A helical minibinder against ribonuclease VapC

The surface of ribonuclease VapC that this binder covers is made from two stretches of the chain, both largely helical. Each offers an exposed aspartate, and between these charges lies a modest nonpolar patch of leucine, valine and alanine. The binder is a miniprotein of 90 residues that meets this surface with its first and fourth helices.

Target sequence: MILDTSFVEDVSRADEDALAKADALAETGTPERLSAMTLYELYWGVGYVDRSQAERDVVDSVLETKEIYPVTPEIARKAGRIAGTIASDGRPLDDPGDGIIGATGVVHDEPVLTRNVDHFERIPGLEIDSY

Starting binder: SILKMALKQAEKMKNPKIKELMFELYEIAAKSEAAGGAKGLSDEDKKTFDEKVDELTAIIENLEPSTPEEKQQKADGEVVLRMLIHVGRR

In silico complex, binder last:
Amino acid sequence: MILDTSFVEDVSRADEDALAKADALAETGTPERLSAMTLYELYWGVGYVDRSQAERDVVDSVLETKEIYPVTPEIARKAGRIAGTIASDGRPLDDPGDGIIGATGVVHDEPVLTRNVDHFERIPGLEIDSY
Amino acid sequence: SILKMALKQAEKMKNPKIKELMFELYEIAAKSEAAGGAKGLSDEDKKTFDEKVDELTAIIENLEPSTPEEKQQKADGEVVLRMLIHVGRR
């Protein structure tokens, strides 16, 4: 299971649905992973949105306990092709990070857990989970 | 764990009444977690938990922060309270 940026942010704000989903994943022993792109996006948010110390500490705690998938050349090439194909079909992805996170899910054959299903649903071969 | 995150953040609260209530809620939430969920709590513990939640909620809602630090402490308090409620009632 690849946790996207929206899920980690919702956990950091104690969102009720996100906390319930976190408990469900822990109970089933589902492996929880992050893309290195999510690491970038979380700390971009720390820099831009003067986050509380409590929220920063939660983000750090999640990152310390989860395996991180690197953005490899294979993932970057696949993300670029997916995003370019989607853009040529009419509307580009609004966030290039979603293309990288989605391509990570495709390469590793793992679903992406997200609040923003519509951000990932155009990515072919990606399984999506939500909360 | 969510409980460990809540305790760590409660220790950083500067308002002594808010901190005291958070530790009291933490103690009952820890009992709930150890019992496999809130259904394992006594009726007395459930009542005490709900009363402390109401008291802490009222204190946080009535804060009038004016400095950036005070605004941050209120926001942190709201996050910790939601975490304690989650663990204590699941």
């Amino acid at each position: 299971m690849i946790l996207d940026t929206s899920f980690v942010e919702d956990v950091s704000r104690a969102d009720e649905d996100a906390l319930a989903k976190a408990d469900a994943l822990a109970e089933t022993g589902t492996p929880e992973r992050l893309s290195a792109m999510t690491l970038y996006e979380l700390y971009w948010g720390v820099g831009y949105v003067d986050r509380s110390q409590a929220e920063r500490d939660v983000v750090d705690s999640v990152l310390e306990t989860k395996e991180i998938y690197p953005v490899t050349p294979e993932i970057a090439r696949k993300a670029g092709r997916i995003a370019g194909t989607i853009a040529s079909d009419g509307r580009p992805l609004d966030d290039p990070g979603d293309g990288i996170i989605g391509a990570t899910g495709v390469v590793h054959d793992e679903p992406v857990l997200t609040r923003n299903v519509d951000h990932f649903e155009r990515i072919p071969g990606l399984e999506i989970d939500s909360y | 764990s969510i409980l460990k995150m809540a305790l760590k953040q409660a220790e950083k609260m500067k308002n002594p009444k808010i901190k005291e209530l958070m530790f009291e809620l933490y103690e009952i939430a820890a009992k709930s977690e150890a019992a496999g969920g809130a259904k394992g709590l006594s009726d007395e513990d459930k009542k005490t938990f709900d009363e402390k939640v109401d008291e802490l909620t009222a204190i946080i809602e009535n804060l009038e922060p004016s400095t950036p630090e005070e605004k941050q402490q209120k926001a942190d308090g709201e996050v910790v309270l939601r975490m304690l409620i989650h663990v204590g009632r699941r």

All structures and binding effects described here are model predictions, and experiments might show something different.

At the start, binder helix 1 runs from target L19 past V58 to D57. Helix 4 reaches from target S52 across R13 and A14 to D23. Each mutant is made from the running best, initially this design, and is compared with it.

The first mutant combines Q9I and H86K. Binder Q9, in helix 1, lies against target A54 and hydrogen-bonds to D57, while binder H86, in helix 4, rests on target L19 and hydrogen-bonds to D23. The pair is predicted to destabilize the complex greatly and is dropped. The mutant cannot be placed reliably on the target, so its contacts are unknown. Changing the partners of both aspartates at once may be the cause, but neither substitution can be singled out.

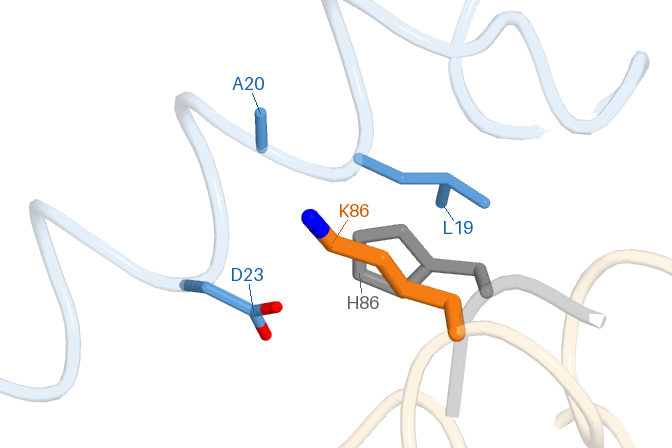
Binder H86K beside target L19, A20 and D23, with the old side chain in gray, the new one in orange and target residues in blue. Only one of the repeated predictions is pictured each time, with dashes for its possible hydrogen bonds; the text follows the consensus of the predictions, so the two can differ.

Q72Y and H86Y place tyrosines along helix 4, where Q72 touches target S52 and H86 meets target L19 and D23. Predicted stability is about the same, and the starting design remains the running best. Binder Y72 hydrogen-bonds to target D50. Binder Y86 keeps the histidine's contacts and adds target A20, although binder R90 no longer leans on target D23. A ring bearing a hydrogen-bonding group seems able to stand in for histidine.

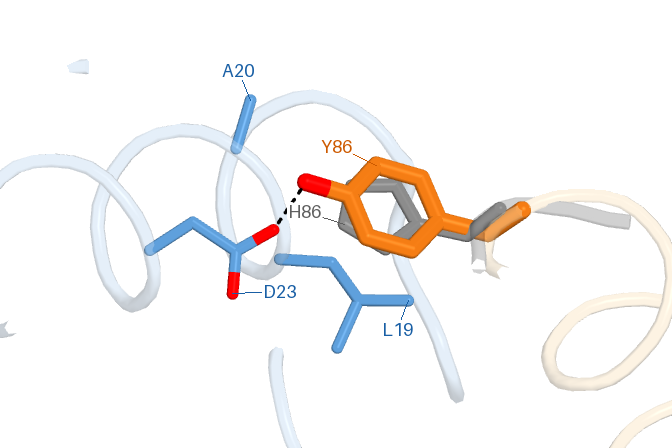
Binder H86Y with target L19, A20 and D23.

The next mutant pairs M22A, at a helix 2 position with no lasting hold on the target, with Q72E, at the glutamine beside target S52. Together they are predicted to stabilize the complex, and both enter the running best. Binder A22 stays out of the interface. Binder E72 keeps the contact with target S52, hydrogen-bonds to the backbone of Q53 and forms a salt bridge with R56. The carboxylate is the likelier source of the gain, since it suits both a backbone amide and an arginine, though it is not tested alone.

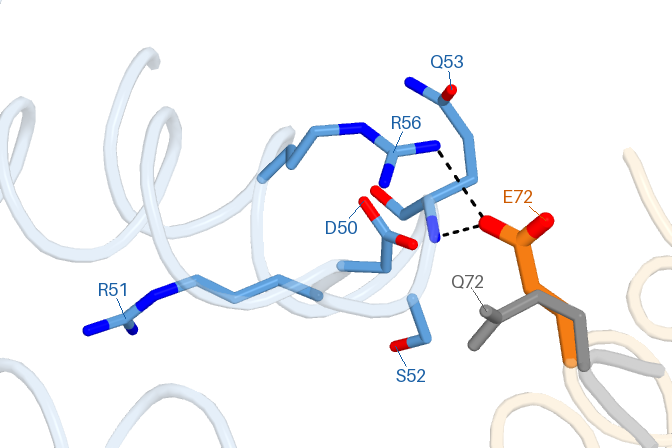
Binder Q72E with target D50, R51, S52, Q53 and R56.

K31I replaces a helix 2 lysine that lies away from the target. It is predicted to leave stability essentially unchanged and is not kept. The isoleucine does not reach the target either. Elsewhere, binder M83 loses touch with target A14, apparently at little cost.

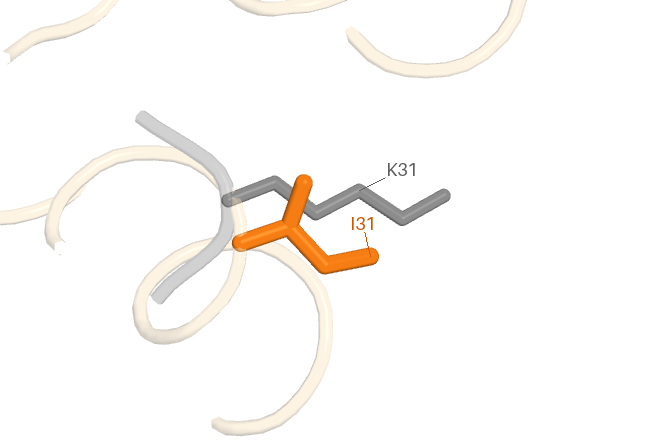
Binder K31I, with no target residue near enough to be drawn.

K12R and M83F alter both binding helices. Binder K12 forms a salt bridge with target D57, and binder M83 sits against target A14. The predicted complex is about as stable as before, so the running best stands. Binder R12 preserves the salt bridge and touches target Q53, while binder F83 spreads over target A14, L19 and V58. Each substitution conserves the character of its site, positive or nonpolar, which may explain the tolerance. The ring's wider reach brings no evident benefit in this pairing.

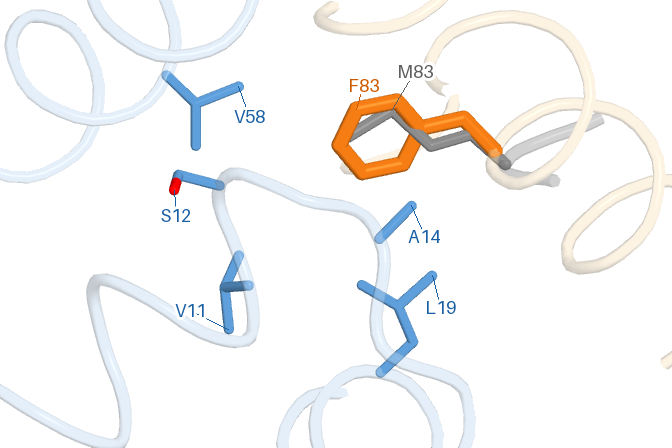
Binder M83F among target V11, S12, A14, L19 and V58.

Another mutant carries I2A and D76L. Binder I2, at the start of helix 1, covers target L19. Binder D76, in helix 4, hydrogen-bonds to target S52 and the backbone of A54. The prediction is a destabilized complex, and neither substitution is retained. Binder A2 falls short of the target, and L76 merely rests against target A54. Binder M5 also leaves target V58, and binder E72 loses its salt bridge. Lost nonpolar cover could be responsible, as could a greasy side chain beside polar backbone groups.

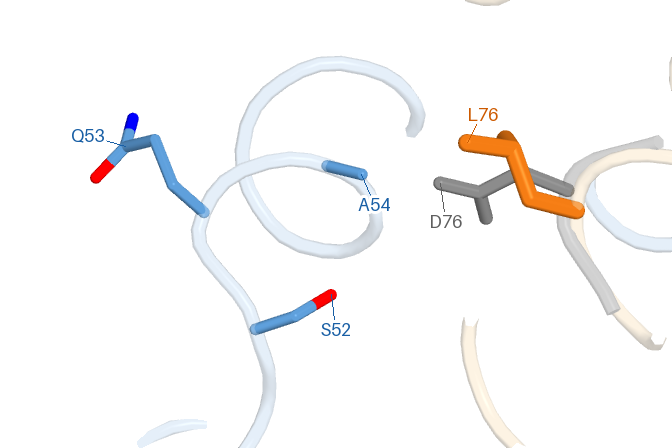
Binder D76L with target S52, Q53 and A54.

M13E changes a loop residue with no regular target partner, and the accompanying V79I enlarges a helix 4 residue that touches target R13. This mutant is predicted to stabilize the complex greatly and becomes the running best. Binder E13 remains outside the interface, but I79 now reaches target A54 and E55 as well as R13. Binder D76 gains a hydrogen bond to the backbone of target Q53, while binder M83 slips off target A14. The extra carbon of isoleucine plausibly fills space between the two stretches of the target, although a contribution from M13E cannot be excluded.

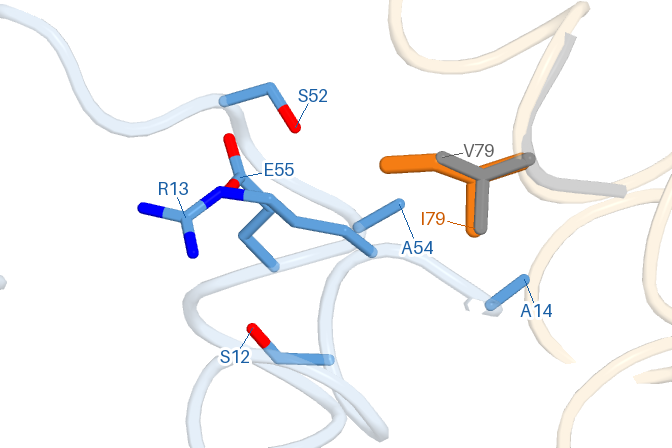
Binder V79I with target S12, R13, A14, S52, A54 and E55.

R90Y replaces the binder's C-terminal arginine, which forms a salt bridge with target D23. On its own, the substitution is predicted to destabilize the complex, so arginine stays. The tyrosine only grazes target A20 and D23. Because nothing else is substituted, the loss belongs to position 90, and the missing charge pair is the natural explanation.

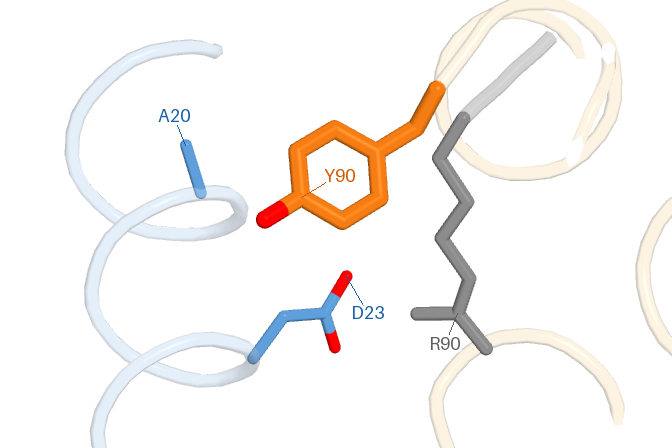
Binder R90Y near target A20 and D23.

D76N exchanges a carboxylate for an amide of similar size. In the running best, binder D76 hydrogen-bonds to target S52 and to the backbone of Q53 and A54. The substitution is predicted to stabilize the complex and is carried forward. Binder N76 lies against target A54 without those hydrogen bonds. Helix 1 contacts shift too: M5 moves from target V58 to S61, and binder Q9 trades target A54 and its bond to D57 for V58. These contacts do not explain the gain. One possibility is that shedding a negative charge helps near target E55 and D57, provided the side chain stays polar.

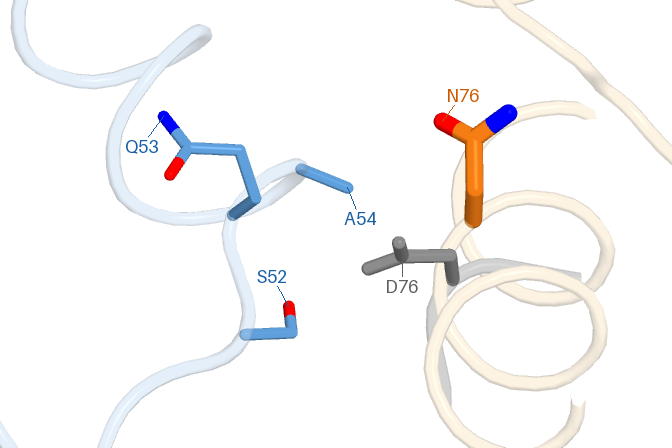
Binder D76N with target S52, Q53 and A54.

R82Y and M83E change neighbors in helix 4. Binder R82 hydrogen-bonds to the backbone of target R13 and touches A14, and binder M83 now contacts target A14 and V58. A large destabilization is predicted, and the mutant is set aside. No dependable binding arrangement emerges. A carboxylate would probably be poorly suited to the nonpolar patch that accepts methionine or phenylalanine, and removing the arginine may add to the cost.

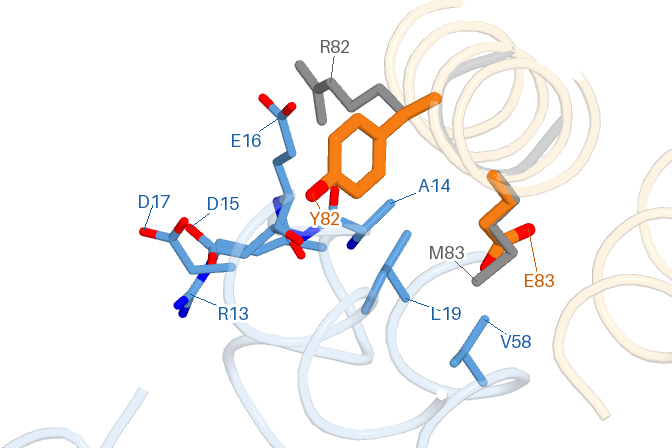
Binder R82Y and M83E laid onto the earlier design's pose, with target R13, A14, D15, E16, D17, L19 and V58.

I79Y comes together with R90H. Binder I79 nestles against target A54 and E55, while binder R90 pairs with target D23. These substitutions are predicted to destabilize the complex severely and are discarded. The binder's position is too uncertain for contacts to be assigned. Tyrosine may be too bulky for a site that takes valine or isoleucine, and a mostly neutral histidine is unlikely to replace the arginine's charge.

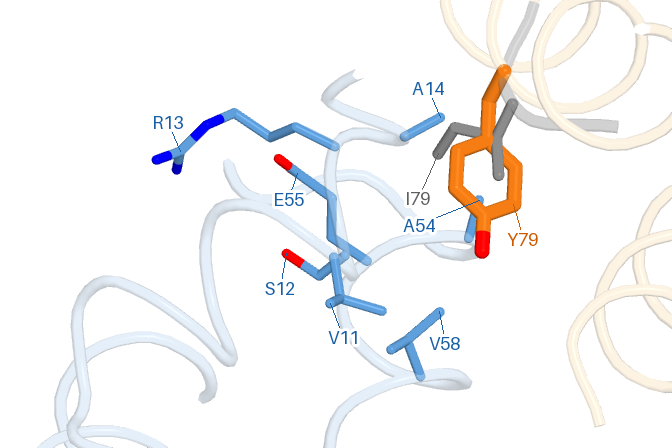
Binder I79Y with target V11, S12, R13, A14, A54, E55 and V58.

S66D alters a binder loop serine that does not engage the target. The complex is predicted to be neither stabilized nor destabilized appreciably, and serine is retained. The aspartate likewise finds no target partner, as expected this far from the interface.

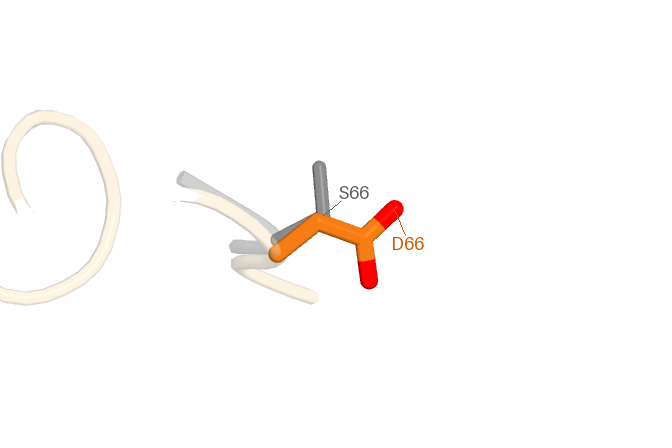
Binder S66D, with no target residue within drawing distance.

K4E and Q9L both fall in helix 1, where K4 has no persistent target contact and Q9 touches target V58. The mutant is predicted to destabilize the complex, leaving the running best unchanged. Binder E4 stays free of the target, and L9 settles on target A54. Binder N76 gains hydrogen bonds to target S52 and A54, while binder E72 gives up a bond to the backbone of target A54 and pairs with R56. This mixed exchange offers no clear reason for the loss.

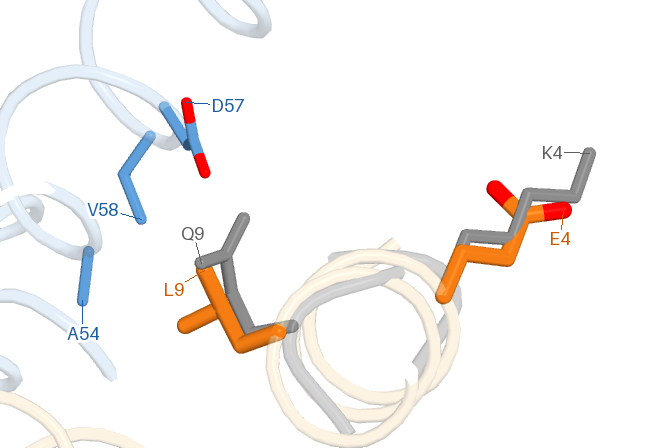
Binder Q9L and K4E, with target A54, D57 and V58.

M5K and Q9Y replace helix 1 residues that lie against target S61 and V58, respectively. They are predicted to destabilize the complex strongly and are not adopted. Binder K5 hydrogen-bonds to target S61, and binder Y9 touches target Q53 and A54 and hydrogen-bonds to D57. However, binder K8 takes over the salt bridge from K12, binder I2 leaves target L19, and binder E72 no longer rests on target Q53. The new side chains may unseat helix 1 in a way that added polar bonds cannot repay.

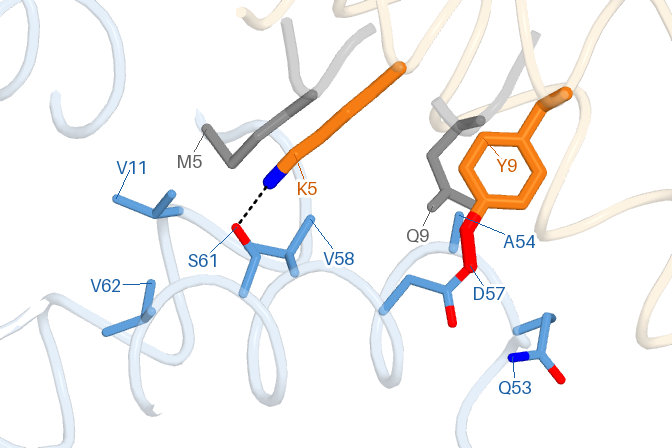
Binder Q9Y and M5K with target V11, Q53, A54, D57, V58, S61 and V62.

E72Y and R90L act at opposite ends of the interface. Binder E72 touches target S52 and hydrogen-bonds to the backbone of Q53 and A54, and binder R90 holds target D23. The predicted complex is greatly destabilized, so both original residues stay. Binder Y72 lies over target Q53 and A54 and hydrogen-bonds to D57, but the backbone bonds are gone. Binder L90 hardly reaches target D23, and binder M5 parts from target S61. Both ends probably suffer, and the result agrees with the earlier loss on removing R90.

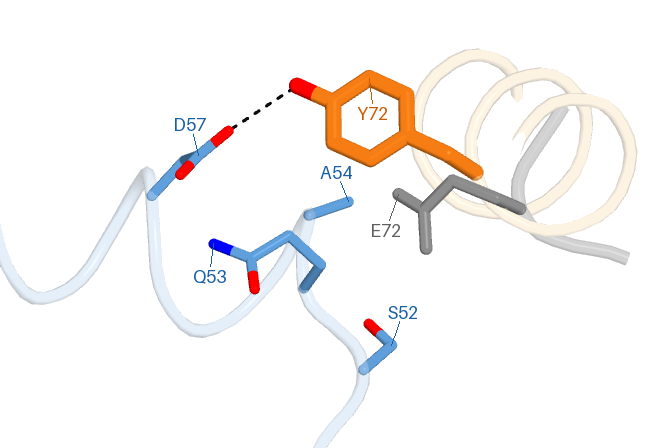
Binder E72Y with target S52, Q53, A54 and D57.

I2R and E72F replace the isoleucine on target L19 and the glutamate at the backbone of target Q53 and A54. This combination is predicted to destabilize the complex greatly and is rejected. Binder R2 still touches target L19, adds A22 and forms a salt bridge with D23. Binder F72 covers target Q53 and A54 without hydrogen bonds, and binder M5 again leaves target S61. A phenyl ring cannot satisfy backbone amides as glutamate does, which may outweigh the new salt bridge, though I2R could also be harmful.

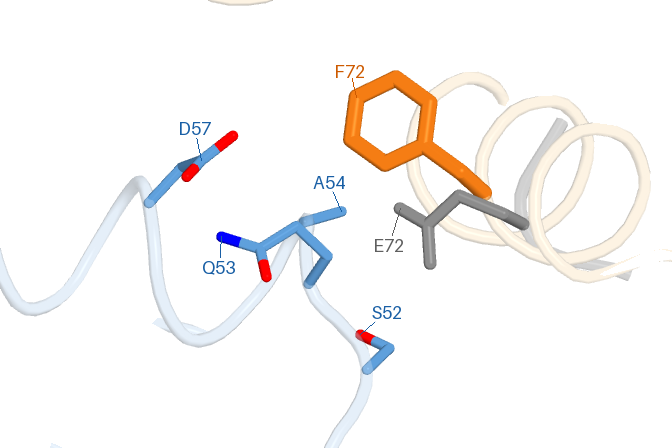
Binder E72F with target S52, Q53, A54 and D57.

The best design overall is the one reached with D76N, which also carries M13E, M22A, Q72E and V79I. Its interface is modelled with confidence, and its complex is predicted to be far more stable than the starting one.

Final binder: SILKMALKQAEKEKNPKIKELAFELYEIAAKSEAAGGAKGLSDEDKKTFDEKVDELTAIIENLEPSTPEEKEQKANGEIVLRMLIHVGRR

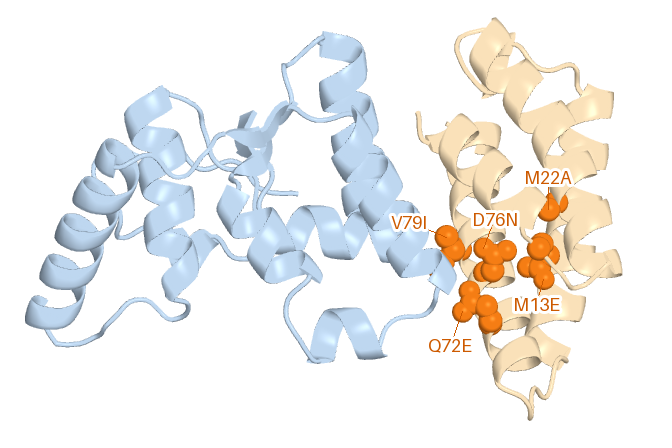
The whole final complex, with the target in pale blue, the binder in pale orange and side chains that differ from the start as orange spheres.

On this surface of VapC, the predictions favor a binder whose fourth helix has a nonpolar center and polar anchors toward either end. At one end they favor glutamate at binder position 72, facing the backbone of target Q53 and A54, and asparagine over aspartate at binder position 76. In the center they favor isoleucine at 79 and a nonpolar residue at 83, with R82 retained against the backbone of target R13. At the other end, target D23 is best served by a hydrogen-bonding ring at binder position 86 and arginine at 90. Helix 1 completes the interface with nonpolar I2 and M5, glutamine at 9, and a positive residue at 12 for target D57.

The preferences at binder positions 76 and 90 rest on single substitutions, whereas the others are inferred from pairs. With that caution, the predictions disfavor removing the positive charge at 90, trading E72 for an aromatic ring, and placing a bulky ring at 79, an acid at 83 or lysine at 86. They also disfavor the replacements tried at 2, 5 and 9, even those that bring new hydrogen bonds or salt bridges.